A tyrosine on one helix of ribonuclease P protein component 2, from Candidatus Bathyarchaeota, marked the site studied here. Around it lay two alanines, two arginines, a second tyrosine and a neighbouring strand.

Target sequence: MPVREARRRYLMFQIVSEVGPGEKTLEEAIIRGILTLYGLKVLSQANPQLIEYDVKEKMGILRCSHTQLRQVRASLAYITSLEGLPASIQVKGVSGTLRALRRRSQSFTRPTPSSTSISVP

The starting design was a 76-residue minibinder: GLEELERFVAEVPEESQRTYRDIKPYMSRAELMRLLRVTRQAKDGGEDYPEILAELIKVQARKVAARLAANGLSNQ

Here is the predicted structure of the unmutated complex.
């Protein structure tokens, strides 16, 4: 039976902590958080991917499957430390497209280098 | 304290409130305080903390059930 590819959701998040973890550390914490609460099947179904991460602003965008959005949000909320220091990850917005989140996250203050633009589905 | 957690639990769906009451006697103080901390942080961040708490209550119920099964206390 053909399986239709699951729809994706994009979660804009803010890390609240004195620490600004590196991208790899953050990815590992998110994966471990889902594994701890739900196990490998849910992790595989959720397929979390860190799409954007600004280490200075401690903000980013996580992609996951729409069917596991509740579990991913709970897993992020359940994280209470990063790199051994107190931390929380707050979801500030959820959307089915990156375009909608980027419009809302105009306060993501990245210096725009030159003309890179892109909307890739 | 734990009274604040009880106030948060009052905001989740009734089924989740029942589940919480059923599993609370099997949860450690540390587990209860973590639910409180996480829920408070979600509320402070403007998230849908009742939905998050309801989901975490389900997670805790699975953990409690696994512990009871491992201990063999309910040998029917």
């Amino acid at each position: 039976m053909p399986v239709r590819e699951a729809r994706r959701r994009y979660l804009m998040f803010q890390i609240v902590s004195e620490v600004g973890p590196g991208e790899k550390t953050l990815e590992e914490a998110i994966i471990r958080g889902i594994l701890t609460l739900y196990g490998l099947k849910v992790l595989s179904q959720a397929n979390p991917q860190l799409i954007e991460y600004d280490v200075k602003e401690k903000m980013g965008i996580l992609r996951c499957s729409h069917t596991q959005l509740r579990q991913v949000r709970a897993s992020l909320a359940y994280i209470t430390s990063l790199e051994g220091l107190p931390a929380s990850i707050q979801v500030k917005g959820v959307s089915g497209t990156l375009r909608a989140l980027r419009r809302r996250s105009q306060s993501f203050t990245r210096p725009t280098p030159s003309s890179t633009s892109i909307s890739v589905p | 304290g734990l009274e604040e957690l009880e106030r948060f639990v009052a905001e989740v769906p009734e089924e989740s409130q029942r589940t919480y009451r059923d599993i609370k006697p099997y949860m450690s103080r540390a587990e209860l305080m973590r639910l409180l901390r996480v829920t408070r942080q979600a509320k402070d961040g403007g998230e849908d903390y009742p939905e998050i708490l309801a989901e975490l209550i389900k997670v805790q119920a699975r953990k409690v059930a696994a512990r009871l099964a491992a201990n063999g206390l309910s040998n029917q």

All structures and outcomes here came from a prediction model rather than measurement, and real binding may differ. The binder met the target through its third and fourth helices and the loop between them. Each step edited the incumbent, the best design so far.

The first step was V38→Q + E55→K. Binder V38 lay against target A77 and Y78, and E55 hydrogen-bonded to target Y38. Scoring placed the variant far below the incumbent, with no reliable pose. A polar group on a hydrophobic patch, or a positive charge near target R70, could have been responsible.

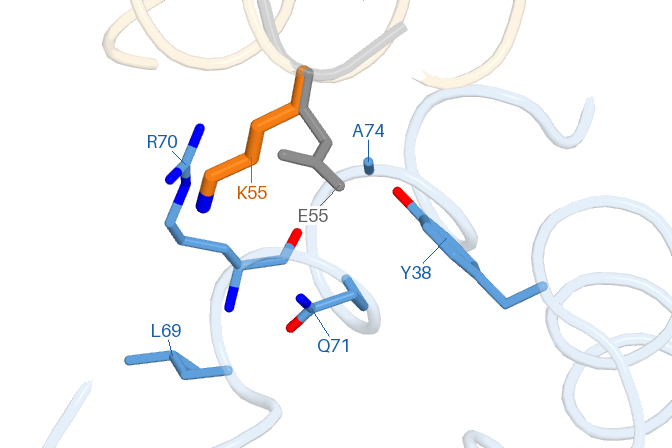
E55→K on the earlier pose near target Y38, R70 and A74, with the old side chain gray, the new one orange and target residues blue. These views use one predicted model apiece and draw its polar contacts as dashes; some don't hold up in repeat predictions, and the text doesn't count them.

Next came R37→L + I52→W, replacing residues that rested on target T80 and A77, respectively. This sequence was predicted to bind far more loosely, and its placement was uncertain. Tryptophan may have been too bulky against the target helix.

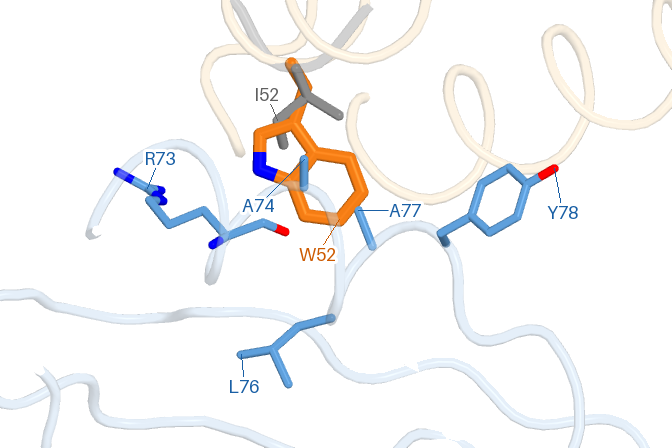
I52→W on the earlier pose, beside target R73, A74, A77 and Y78.

V38→L + G45→Y + V59→L enlarged three residues. Besides V38, it replaced G45, whose backbone hydrogen-bonded to target K92, and V59, which touched target L37 and Y38. The variant behaved in the model as a severely compromised binder. No convincing complex formed, perhaps because of crowding.

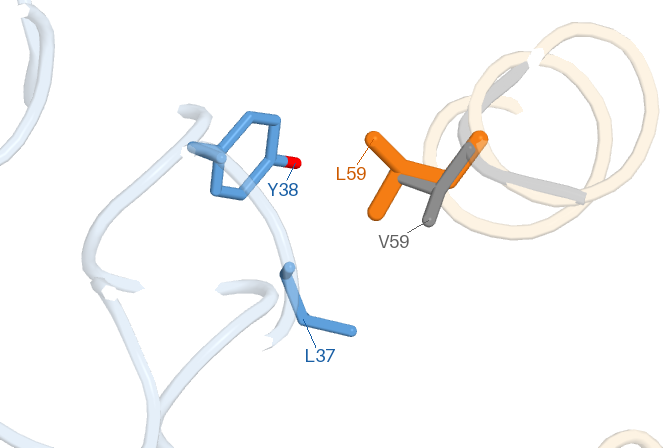
V59→L on the earlier pose, beside target L37 and Y38.

Q41→N + Q60→N shortened two glutamines, the first grazing target I79, T80, S88 and Q90, the second Y78. The prediction was a better binder, which became the incumbent. N41 settled against target S88, while N60 made no lasting contact and binder E51 lost its salt bridge to target R70. The shorter amide may have fitted the strand better, though neither edit was tested alone.

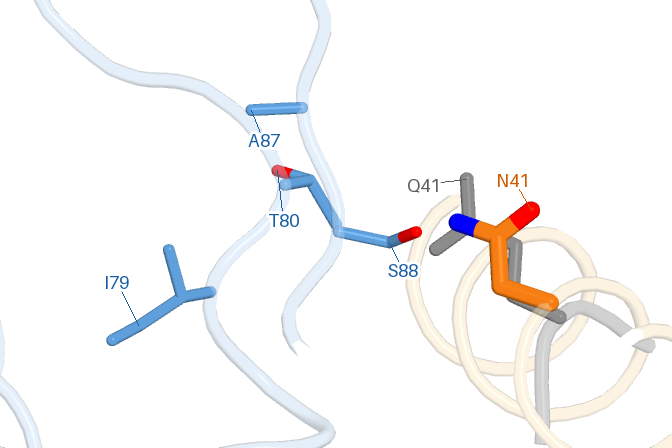
Q41→N with target I79, T80, A87 and S88.

R34→E + G45→D + E47→V altered charges. Binder R34 lay on target Y78 and hydrogen-bonded to its backbone, G45 met target K92, and E47 paired with target R73 while touching Q90 and V91. The variant was computed to perform far worse than the incumbent, with no trustworthy pose. Glutamate cannot donate arginine's hydrogen bond, nor can valine form a salt bridge, so either loss may have mattered.

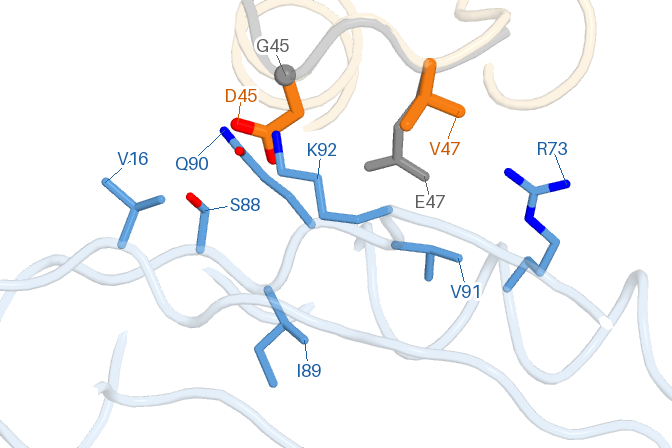
E47→V and G45→D on the earlier pose, near target R73, Q90, V91 and K92.

In K24→A + K58→R, the first lysine sat on the second helix without steady target contact, and the other lay near the like-charged target R70. Scoring put this pair above the incumbent, and it was carried forward. A24 made no contact and R58 still faced R70, so the contacts did not explain the gain.

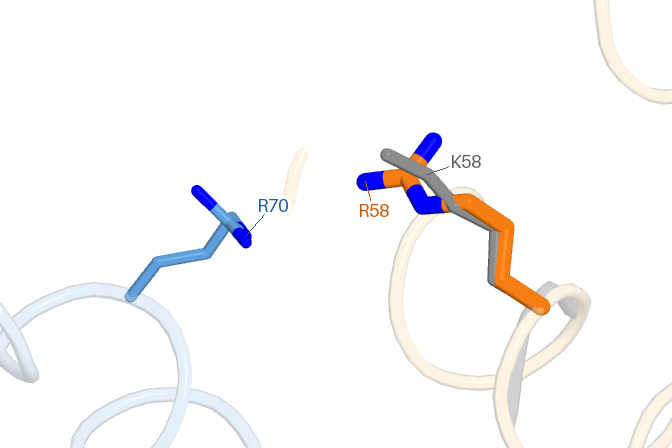
K58→R beside target R70.

E55→Q + R62→H followed. By now E55 held both a hydrogen bond to target Y38 and a salt bridge to R70, whereas R62 only brushed Y38. Predicted binding was much looser. The binder shifted, Q55 bonded to the backbone of target L37, H62 lost touch, and binder E47 left target V91. The acid at position 55 may have helped hold the helix in register.

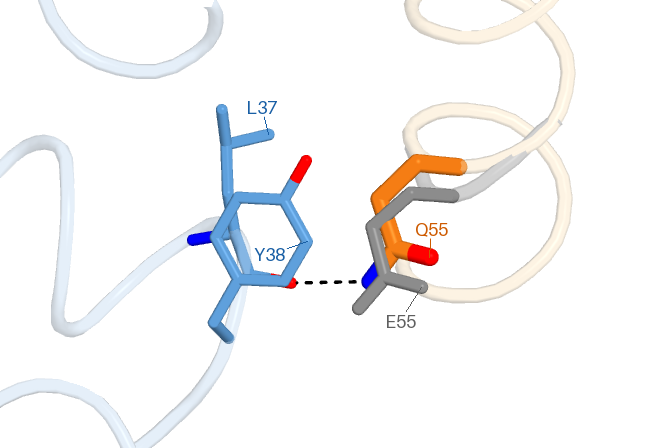
E55→Q with target L37 and Y38, the old binder laid onto the new pose.

V38→Y + G45→W + E55→A put aromatic rings at the contacts with target A77, Y78 and K92, and removed the acid linking target Y38 and R70. The model treated it as a badly weakened binder and could not place it reliably. Added bulk and lost polar bonds were both plausible causes.

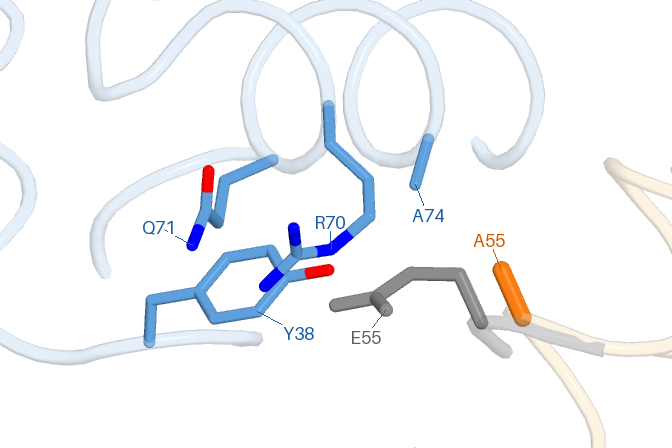
E55→A on the earlier pose, near target Y38, R70 and A74.

L56→I + V59→R + K63→E reworked the fourth helix. L56 rested on target A74 and Y78, V59 on L37 and Y38, and K63 skimmed T36 and L37. The forecast was a far worse binder. I56 exchanged target A74 for L37, R59 reached to the backbone of target T36, and E63 made no steady contact. The new hydrogen bond apparently did not repay the packing lost at position 59 and elsewhere.

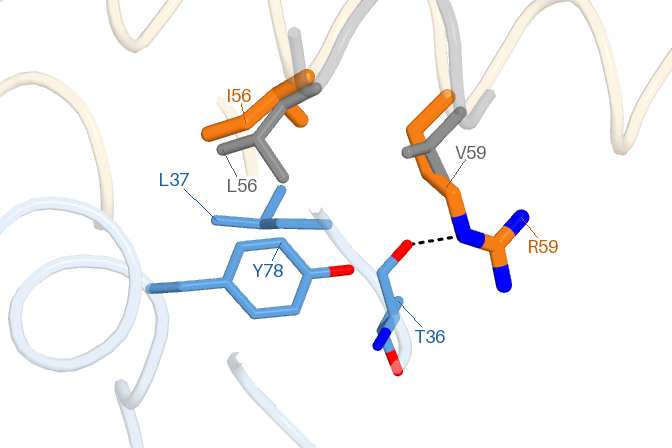
V59→R and L56→I with target T36, L37 and Y78, the old binder laid onto the new pose.

V38→F + N41→S + E47→S changed the valine on target A77 and Y78, the asparagine on S88 and Q90, and the glutamate spanning R73 and V91. In the model it performed far below the incumbent, without a credible pose. The serines may have been too short to reach the strand, or the ring too large for its place.

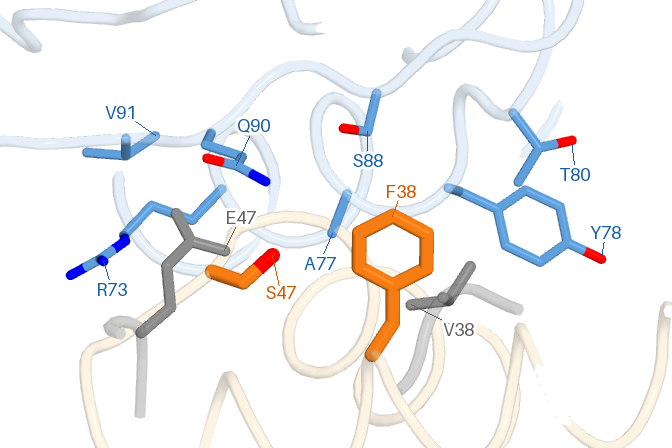
V38→F and E47→S on the earlier pose, near target R73, A77, Y78 and V91.

T39→V + A42→L + D44→E edited the third helix, where T39 and A42 had no steady target contact and D44 grazed target Q90. Scoring ranked it above the incumbent, which it replaced. V39 and E44 added no contacts, but L42 reached target A77. Binder I52 left A77, and E55 lost its salt bridge to target R70. Leucine covering the small alanine was a plausible source of the gain, though it was not isolated.

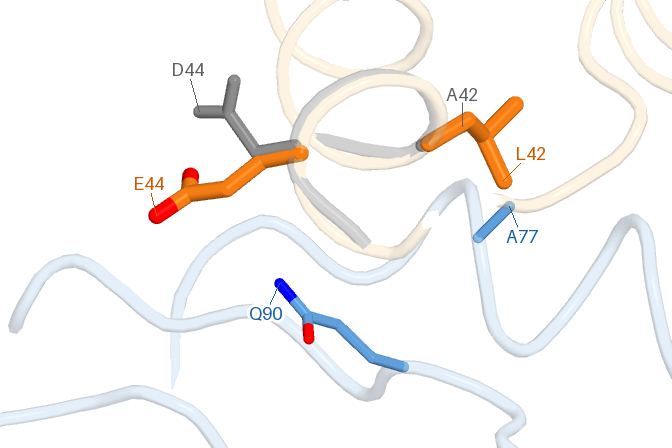
A42→L and D44→E with target A77 and Q90.

In I52→M + E55→I, the isoleucine being replaced lay on target R73 and A74, and the glutamate bonded to target Y38 while touching R70 and A74. The sequence was expected to bind more loosely. M52 kept both partners, but I55 retained only R70, suggesting that the hydrogen bond to the tyrosine was missed.

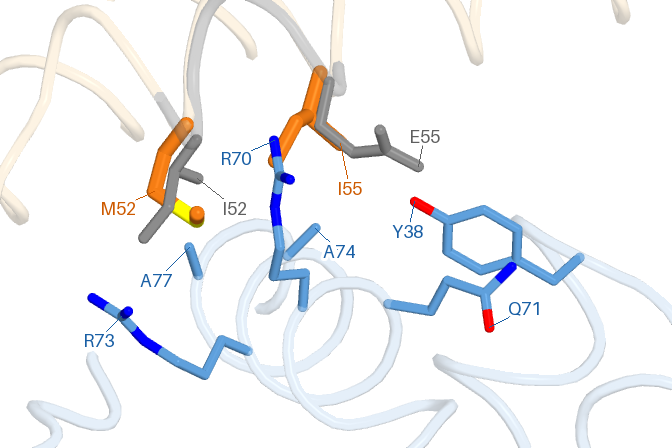
E55→I and I52→M with target Y38, R70, R73 and A74.

R34→W + I52→K replaced the arginine on target Y78 and the isoleucine on R73 and A74. The variant was modelled as a greatly impaired binder with no dependable pose. Lysine could have been repelled by R73, and tryptophan may have lacked arginine's flexible reach.

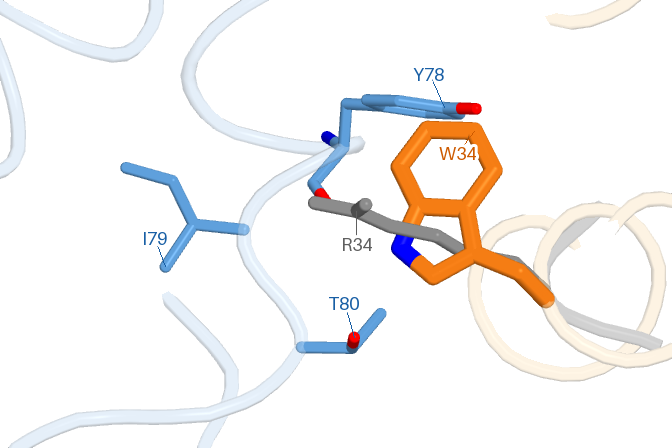
R34→W on the earlier pose, beside target Y78, I79 and T80.

R34→T + V59→I changed that same arginine and the valine on target L37 and Y38. The computed result was a much worse binder. I59 kept its partners and T34 still touched target Y78, but the bond to its backbone vanished, and binder L56 left target A74. Threonine was probably too short to make that bond, although the extra bulk at 59 could also have counted.

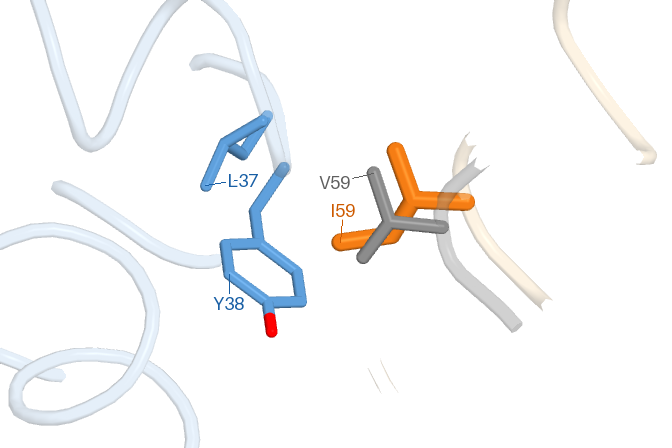
V59→I with target L37 and Y38.

R34→H + L42→G altered the contacts with target Y78 and A77. Its predicted performance was worse than the incumbent's. H34 preserved the backbone hydrogen bond and added one to target T80, while G42 lost A77 and binder I52 returned to it. Glycine removes packing and tends to destabilize helices, so it may have masked an acceptable histidine.

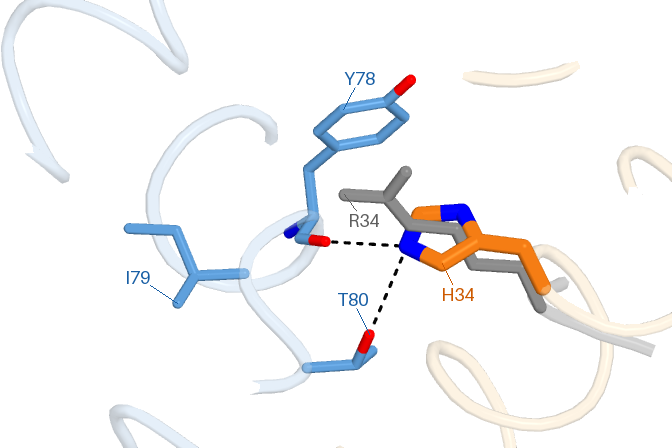
R34→H with target Y78, I79 and T80.

R7→E + G45→L paired a first-helix residue lacking target contact with the glycine that now only skimmed target Q90 and K92. Scoring set it below the incumbent. E7 made no contact, whereas L45 touched target V16 and Q90 and formed a backbone hydrogen bond with Q90. These added contacts did not explain the decline; a helix-ending glycine may adopt backbone angles that leucine finds costly.

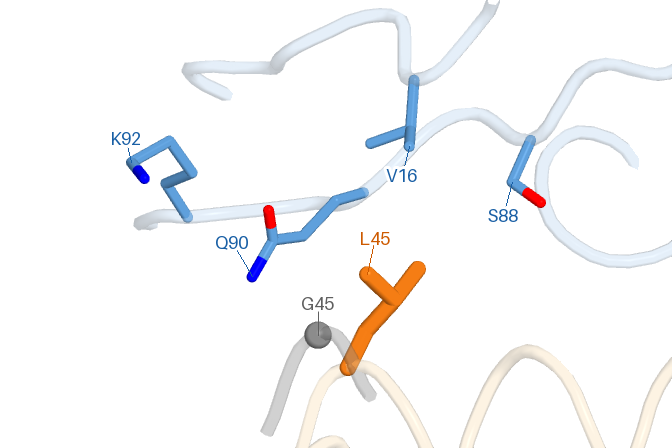
G45→L with target V16, S88, Q90 and K92.

V38→M + G45→L + L56→F enlarged that glycine and the two residues sharing target Y78, which also touched A77 and A74, respectively. Binding was predicted to be far looser, and the pose was unresolved. Since L45 had allowed a pose before, crowding around Y78 seemed the likelier cause.

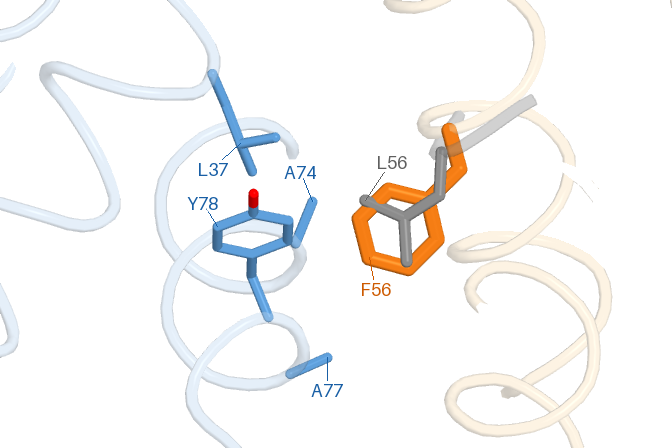
L56→F on the earlier pose, near target L37, A74, A77 and Y78.

The best design overall carried K24→A + T39→V + Q41→N + A42→L + D44→E + K58→R + Q60→N. It ranked far above the start, with a confidently predicted interface.

Its sequence was: GLEELERFVAEVPEESQRTYRDIAPYMSRAELMRLLRVVRNLKEGGEDYPEILAELIRVNARKVAARLAANGLSNQ

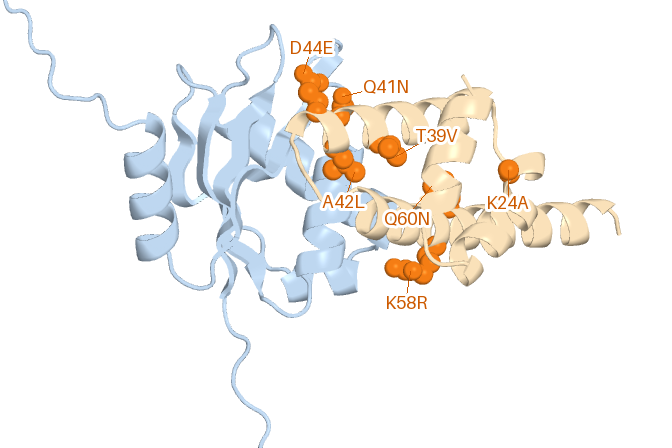
The whole final complex, with the target pale blue, the binder pale orange and side chains that differ from the start as orange spheres.

The predictions favored compact aliphatic side chains over target A74, A77 and Y78, supplied by binder V38, L42, I52 and L56, with V59 against target L37 and Y38. Around this patch they favored polar residues with the right reach: a donor such as R34 for the backbone of target Y78, E55 for target Y38, N41 against target S88, and E47 for the backbone of target V91. Binder R37 rested on target T80. Salt bridges to target R70 came and went and appeared dispensable.

The predictions disfavored variants with larger side chains at binder positions 38 and 45, aromatic rings at 52 or 56, positive charge at 52, 55 or 59, or no glutamate at 47 or 55. Every step combined edits, so these preferences remained inferences about individual positions.